User: The target is a Gp6 domain containing protein from an uncultured Caudovirales phage, possibly just one domain of it. How does this 63-residue minibinder sit on it?

Target sequence: MPAIITATQLRSVLGVSSSLYNDAYLDQIIDSAENVILPLLTQNQVSVDFYKLDSNVAYFYTARPHNFVIGQSVVVAGLPAPFSATHTVVTVSDYYFTASLTNADVTVRPIIPNGTATLSGYSAAQLYAATPAIESAMYAVSIEIFQSRTAAGGQIEGVDFTGTPYRMGRSLMNRVSSLLQPYLDVETIVQ

Starting design: SEYANRVVTEEELDRMLERFDEMIDRAMDLYRNGTPEEYEEAAREANEYKMEYKAARELLRRQ

In silico complex, binder last:
Amino acid sequence: MPAIITATQLRSVLGVSSSLYNDAYLDQIIDSAENVILPLLTQNQVSVDFYKLDSNVAYFYTARPHNFVIGQSVVVAGLPAPFSATHTVVTVSDYYFTASLTNADVTVRPIIPNGTATLSGYSAAQLYAATPAIESAMYAVSIEIFQSRTAAGGQIEGVDFTGTPYRMGRSLMNRVSSLLQPYLDVETIVQ
Amino acid sequence: SEYANRVVTEEELDRMLERFDEMIDRAMDLYRNGTPEEYEEAAREANEYKMEYKAARELLRRQ
């Protein structure tokens, strides 16, 4: 089920009629674009690179902006006990969130390799709903898939209907990479 | 350019981590007792310093 863009939205961008290209046809294209884009992204998870505890408030610093909201449940892994657990988000900022955690104070420390914080109760696609950069990438990939299926001289190898999944070419990946960059699930980039 | 030829030691990383910890404490104090704008600025400054710490740690690792 498409979660980022809809068949109605894609049809509007393509300027095509529903009588020629029904929702099922466009949904298949959108699903193919999601299957290419979402594996490149932090789906419902961000990397945790630092942590601390002060007066029963745990701080989890993230390597990139998270989309967590106060009151959500987030599963933290890869940190020492008792930090690796399910936490309720209390405070948010672009690069950290906090939770209540009863423990002796811990001054700020890095965690190497990075830990993870995973949003409970949401699919990765739902995390990116209403995210303009991801929507733009979805349109770019979906349009390319649509055009290659309707073009006489398709350039994309492997676009077929024998059950083989669509695979994005390197040229298209390069064109959308700046849109995806803030959401890529990568560890610290080596210089 | 102020980063050129920088030599980073474990002691410098420890001092940077202590300063980061202080900046975090200040940001949380502003969360409780300050304005939203003061909190956001302090949190942004702390994150910028975190990135400086990570860059310095990478320089030390590569030595």
């Amino acid at each position: 089920m498409p979660a980022i863009i809809t068949a109605t939205q894609l049809r509007s961008v393509l300027g095509v009629s529903s009588s020629l290209y029904n929702d099922a046809y466009l949904d298949q294209i959108i699903d193919s674009a999601e299957n290419v884009i979402l594996p490149l992204l932090t789906q419902n998870q961000v990397s945790v690179d630092f942590y601390k505890l002060d007066s029963n408030v745990a701080y989890f610093y993230t390597a990139r902006p998270h989309n967590f909201v106060i009151g959500q449940s987030v599963v933290v892994a890869g940190l020492p006990a008792p930090f690796s657990a399910t936490h309720t988000v209390v405070t948010v900022s672009d690069y950290y969130f906090t939770a209540s955690l009863t423990n002796a104070d811990v001054t700020v420390r890095p965690i190497i390799p990075n830990g993870t914080a995973t949003l409970s109760g949401y699919s990765a696609a739902q995390l990116y709903a209403a995210t303009p950069a991801i929507e733009s990438a979805m349109y770019a990939v979906s349009i390319e898939i649509f055009q290659s299926r309707t073009a006489a001289g398709g350039q994309i190898e492997g676009v077929d209907f024998t059950g083989t999944p669509y695979r994005m070419g390197r040229s298209l990946m390069n064109r959308v990479s700046s849109l995806l960059q803030p959401y890529l699930d990568v560890e610290t980039i080596v210089q | 350019s102020e980063y050129a030829n920088r030599v980073v030691t474990e002691e410098e990383l420890d001092r940077m981590l202590e300063r980061f910890d202080e900046m975090i404490d200040r940001a949380m104090d502003l969360y409780r007792n300050g304005t939203p704008e003061e909190y956001e600025e302090a949190a942004r400054e702390a994150n910028e310093y975190k990135m400086e710490y990570k860059a310095a740690r990478e320089l030390l690792r590569r030595q």

Advisor: Two helices lie against the target's strands and neighbouring loops. On helix 1, L17, F20, I24 and M28 cover a patch formed by target F50, Y59, Y61, V108 and P110, while D21 and D25 pair with target K52. Helix 2 sets K50 and K54 against target D49. All structures and binding changes here are computational predictions, not observations.

User: What do the binder mutations F20L, I24Q, Y39M and Y53R do?

Advisor: This candidate ranks lower than the starting design, and its placement is uncertain. Binder F20 and I24 originally share target Y61 and V108, so a smaller side chain and a polar one may cover them poorly. Methionine also cannot reproduce binder Y39's hydrogen bond to target Y96.

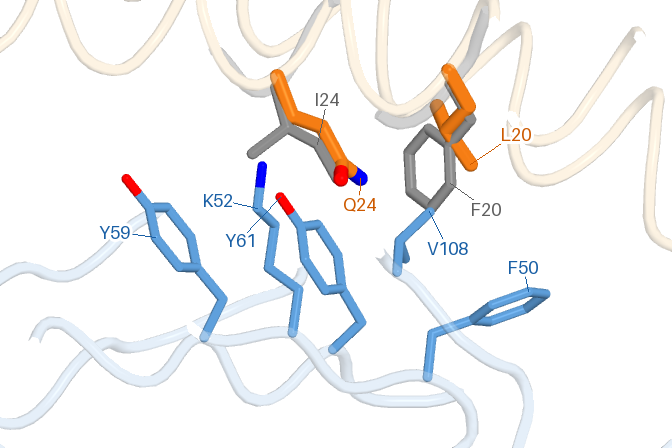
Binder I24Q and F20L are overlaid on the earlier pose near target F50, K52, Y59, Y61 and V108, with old side chains gray, new ones orange and target residues blue. Dashes in these pictures mark polar contacts in a single prediction; a bond that most other predictions lack is treated as absent in the text.

User: What about L17F with I24Y?

Advisor: Predicted binding is reduced, with no reliable pose. In the parent sequence, L17 rests on target F50, V108 and P110, and I24 fits among target K52, Y59, Y61 and V108. Rings may be too bulky for these spaces.

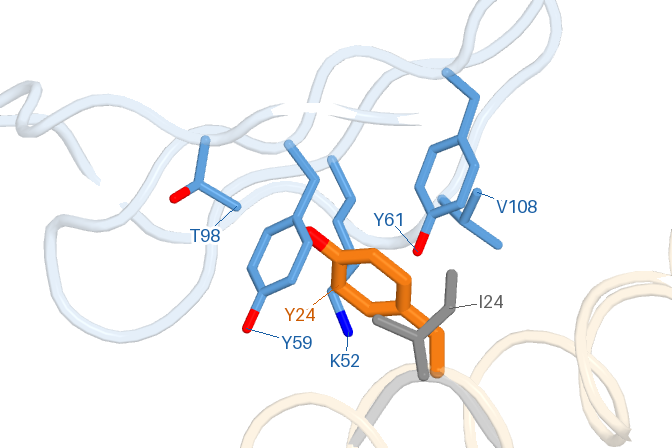
Binder I24Y is overlaid on the earlier pose beside target K52, Y59, Y61 and V108.

User: And L17Y with I24Y?

Advisor: This pair is also predicted to destabilize the complex, and no dependable pose emerges. Tyrosine adds a hydroxyl where binder L17 meets nonpolar target residues. Both candidates share I24Y, however, so that mutation could account for both losses.

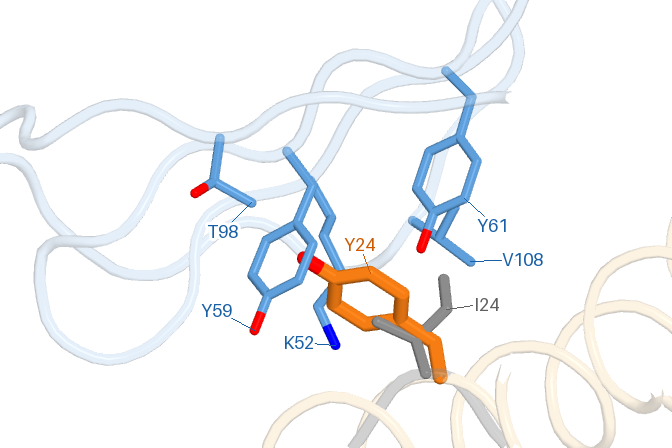
Binder I24Y from this candidate is laid onto the earlier pose near target K52, Y59, Y61 and V108.

User: How do D25S, N47V, K50L and R57L fare?

Advisor: They rank lower and leave the binding mode unresolved. Binder D25 and K50 lose the charges that pair with target K52 and D49, and leucine cannot make K50's hydrogen bond to the target T62 backbone. Binder N47 and R57, which touch target Y95 and I112 respectively, change too, so no single cause stands out.

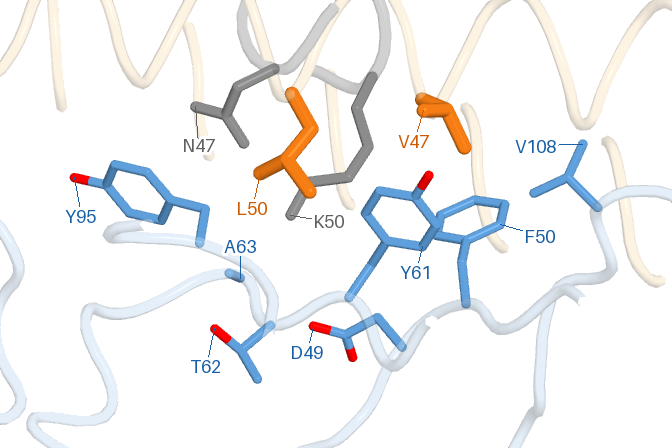
Binder K50L and N47V are shown with target D49, F50, Y61, T62 and Y95.

User: What happens with Y39Q and A43F?

Advisor: Predicted binding is reduced, and the arrangement is in doubt. Glutamine may not reach target Y96 as binder Y39 does. Binder A43 only grazes target S93 and Y96, but the gap may be too small for phenylalanine.

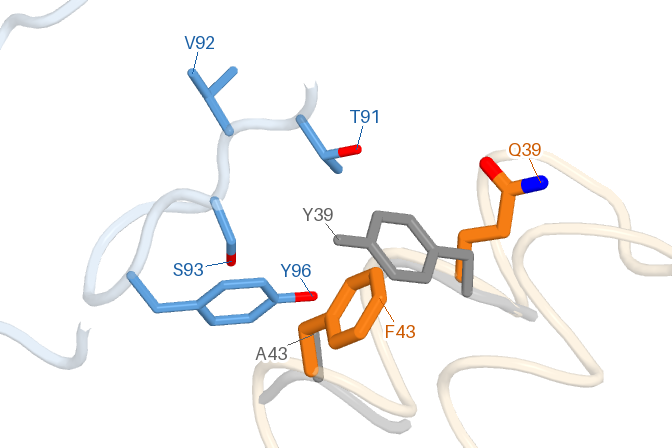
Binder Y39Q and A43F are overlaid on the earlier pose near target T91, V92, S93 and Y96.

User: What about I24L, Y39M, N47G and R61F?

Advisor: The candidate ranks lower, without a trustworthy pose. Leucine branches differently from binder I24 and may fit less well against target Y59 and Y61. Methionine gives up the hydrogen bond to target Y96, while glycine removes the side chain touching target Y95 and may loosen helix 2. Binder R61 has no lasting target contact to lose.

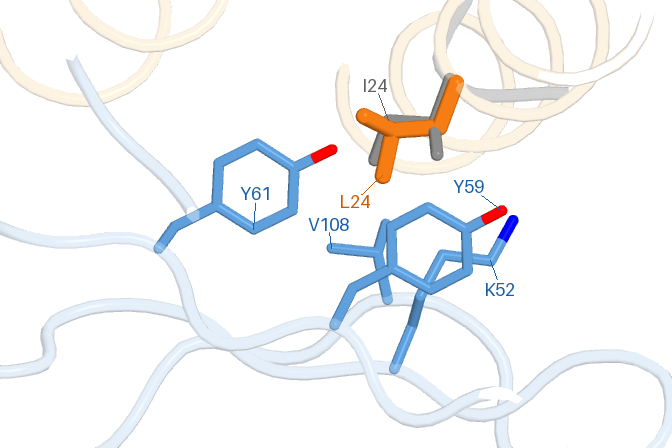
Binder I24L is laid onto the earlier pose among target K52, Y59, Y61 and V108.

User: And D21Q, D25E, N47Q and Y53F?

Advisor: Together they are predicted to destabilize the complex, and the new contacts cannot be established. D21Q removes a charge that pairs with target K52. D25E keeps its charge but lengthens a side chain already near the like-charged target D54. Either could contribute, as could the changes facing target Y95 and F50.

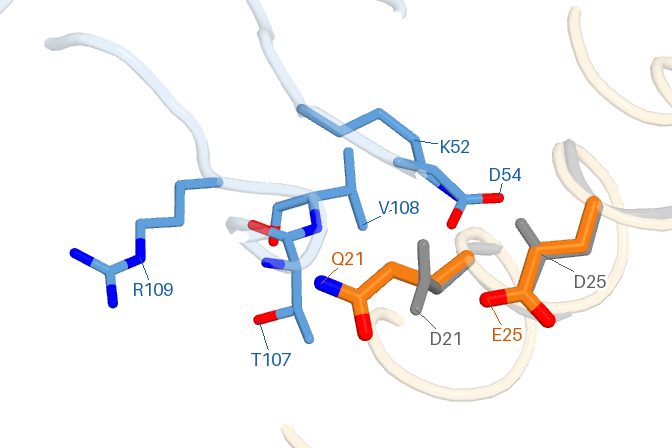
Binder D21Q and D25E are overlaid on the earlier pose near target K52, D54, T107 and V108.

User: What do V8I and Y39H do?

Advisor: Predicted binding is greatly improved, and this becomes the parent sequence. Binder H39 hydrogen-bonds to target Y96, as the tyrosine does, and binder position 8, in a loop, makes no steady target contact either way. Binder D21 now also packs against target K52. These small differences do not explain so large a gain, and neither mutation can be credited alone.

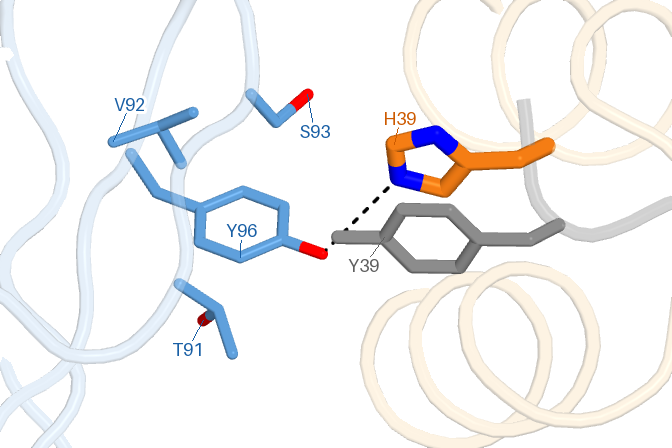
Binder Y39H is shown beside target T91, V92, S93 and Y96.

User: What about L17D, I24M, D25Q and Y53H?

Advisor: This ranks far lower than the new parent sequence, with no settled placement. Aspartate puts a charge where binder L17 meets target F50, V108 and P110, which is probably costly. Glutamine gives up binder D25's salt bridge to target K52, and the other mutations alter side chains resting on target Y59, Y61 and F50.

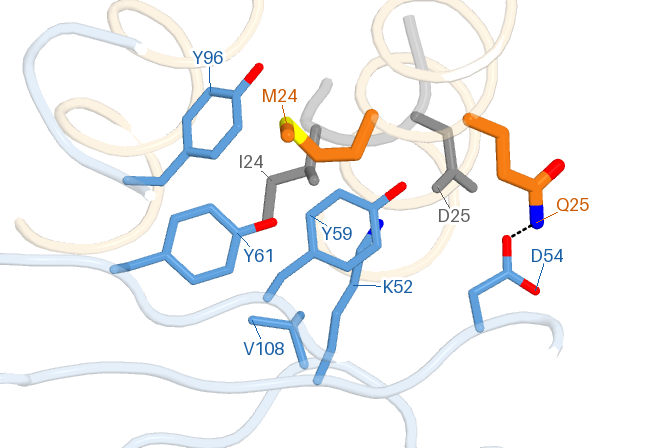
Binder I24M and D25Q are shown with target K52, D54, Y59, Y61 and V108.

User: How do Y31Q and Y53D fare?

Advisor: Predicted binding is sharply reduced, and the pose is unreliable. Binder Y31 lies against target T91, and binder Y53 against target F50. Replacing both rings with smaller polar groups plausibly strips away useful packing.

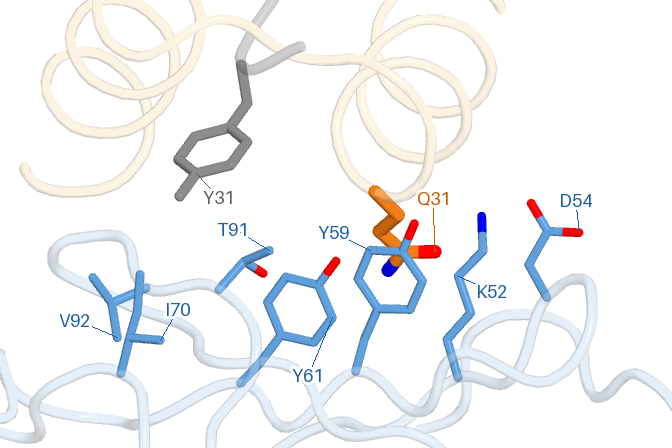
Binder Y31Q is overlaid on the earlier pose near target Y59, I70, T91 and V92.

User: And E10Q with Y49F?

Advisor: The candidate ranks higher, so both mutations carry forward. Neither binder position touches the target steadily, before or after. Binder D21 trades its packing on target K52 for contact with target T107 and a hydrogen bond to the target V108 backbone. Any effect of the mutations is presumably indirect.

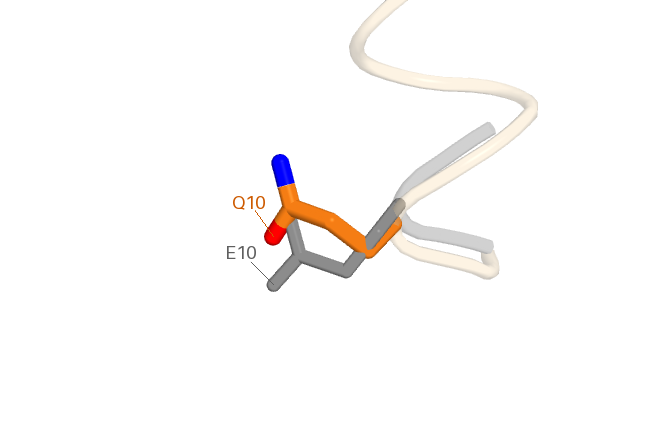
Binder E10Q is shown with no target residue close enough to draw.

User: What happens with I24A and K54W?

Advisor: They are predicted to destabilize the complex considerably. Binder A24 keeps target Y61 but loses K52, Y59 and V108. Binder W54 retains target F50 and reaches P110 and I112, yet its salt bridge to target D49 becomes a hydrogen bond. Binder Y53 gains target P110, while binder D21 loses its contact with target T107 and its backbone hydrogen bond. The added packing apparently cannot offset these losses.

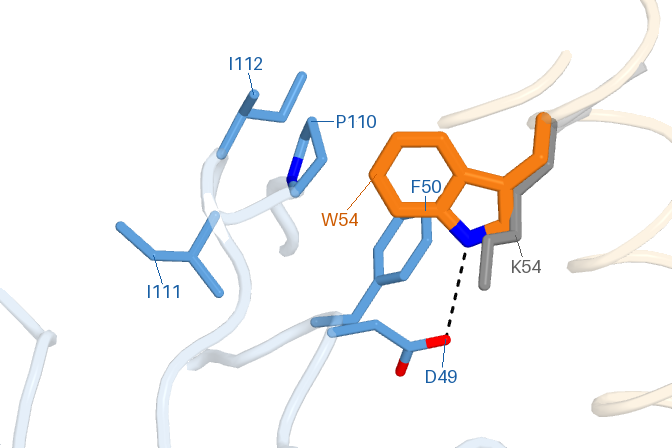
Binder K54W is shown with target D49, F50, P110 and I112.

User: What about N47L and Y53Q?

Advisor: The pair ranks far lower, and its position on the target is unclear. Glutamine removes the ring that binder Y53 lays on target F50, while leucine replaces binder N47's amide beside target Y95. Every candidate altering either position fares worse, though always with other mutations present.

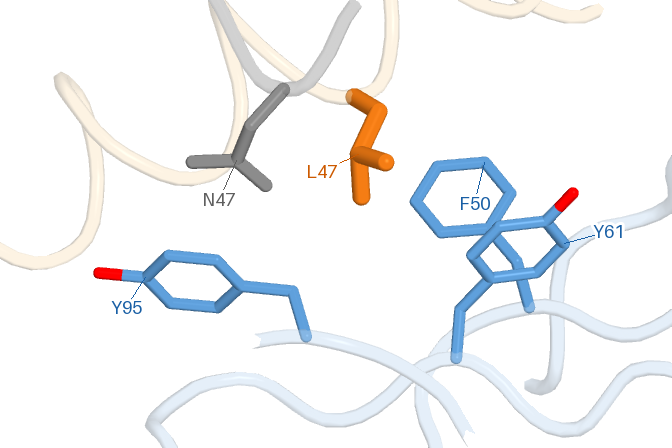
Binder N47L is shown near target F50, Y61 and Y95.

User: And H39Y with K50R?

Advisor: Predicted binding is essentially unchanged, so the parent sequence stays. Binder Y39 still hydrogen-bonds to target Y96. Binder R50 preserves the salt bridge to target D49, the bond to the target T62 backbone and contact with target F50, shifting some packing from D49 to Y61. Both swaps seem tolerated, which cautions against crediting histidine for the earlier gain, although opposing effects could cancel here.

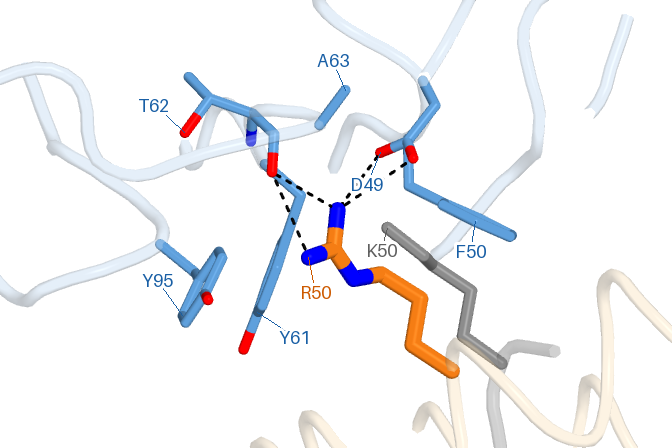
Binder K50R is shown with target D49, F50, Y61 and T62.

User: What do E2K, E22R, L59V and L60F do?

Advisor: This set is predicted to stabilize the complex and is kept. None of these binder positions has a steady target contact in either form. Elsewhere, binder K50 gains target Y61 and binder L17 loses target V108. The binder becomes more positively charged, but the contacts do not account for the improvement.

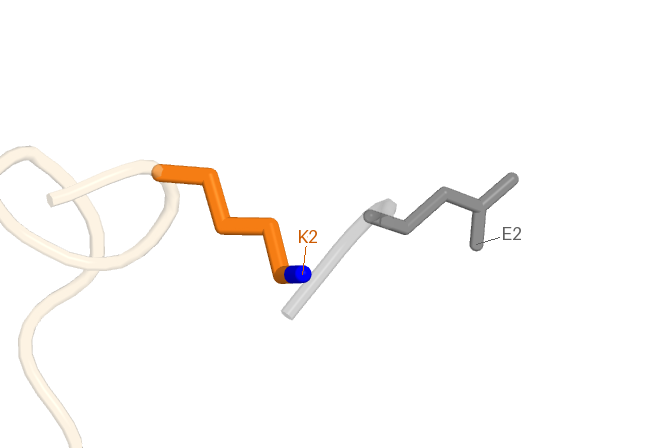
Binder E2K is shown with the old binder laid onto the new pose and no target residue close enough to draw.

User: Which design is best overall?

Advisor: That last candidate, which ranks far higher than the start and has a confidently predicted interface. It carries E2K, V8I, E10Q, E22R, Y39H, Y49F, L59V and L60F, of which only position 39 steadily touches the target.

Final design: SKYANRVITQEELDRMLERFDRMIDRAMDLYRNGTPEEHEEAAREANEFKMEYKAAREVFRRQ

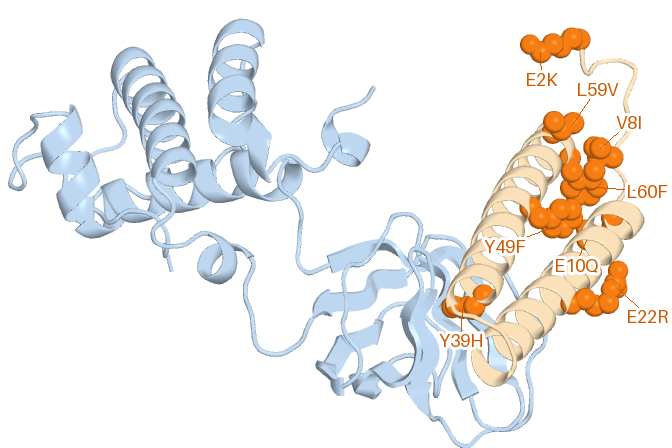
The whole final complex shows the target in pale blue, the binder in pale orange and side chains that differ from the start as orange spheres.

User: So what does this target want from a binder?

Advisor: The predictions favor keeping nonpolar L17, F20, I24 and M28 over target F50, Y59, Y61, V108 and P110, with binder Y31 on target T91 and binder Y53 on target F50. They favor acids at binder 21 and 25 for target K52, and positive side chains at binder 50 and 54 for target D49, with lysine or arginine serving at 50. Binder 39 suits histidine or tyrosine, either of which hydrogen-bonds to target Y96, and binder N47 and R57 stay against target Y95 and I112.

Because the mutations come in groups, individual preferences remain inferences. Still, the predictions argue against enlarging or shrinking binder I24, putting charge into the nonpolar patch, removing the salt bridges, or trading the contacting rings for small polar side chains. They favor preserving this interface while varying positions away from it.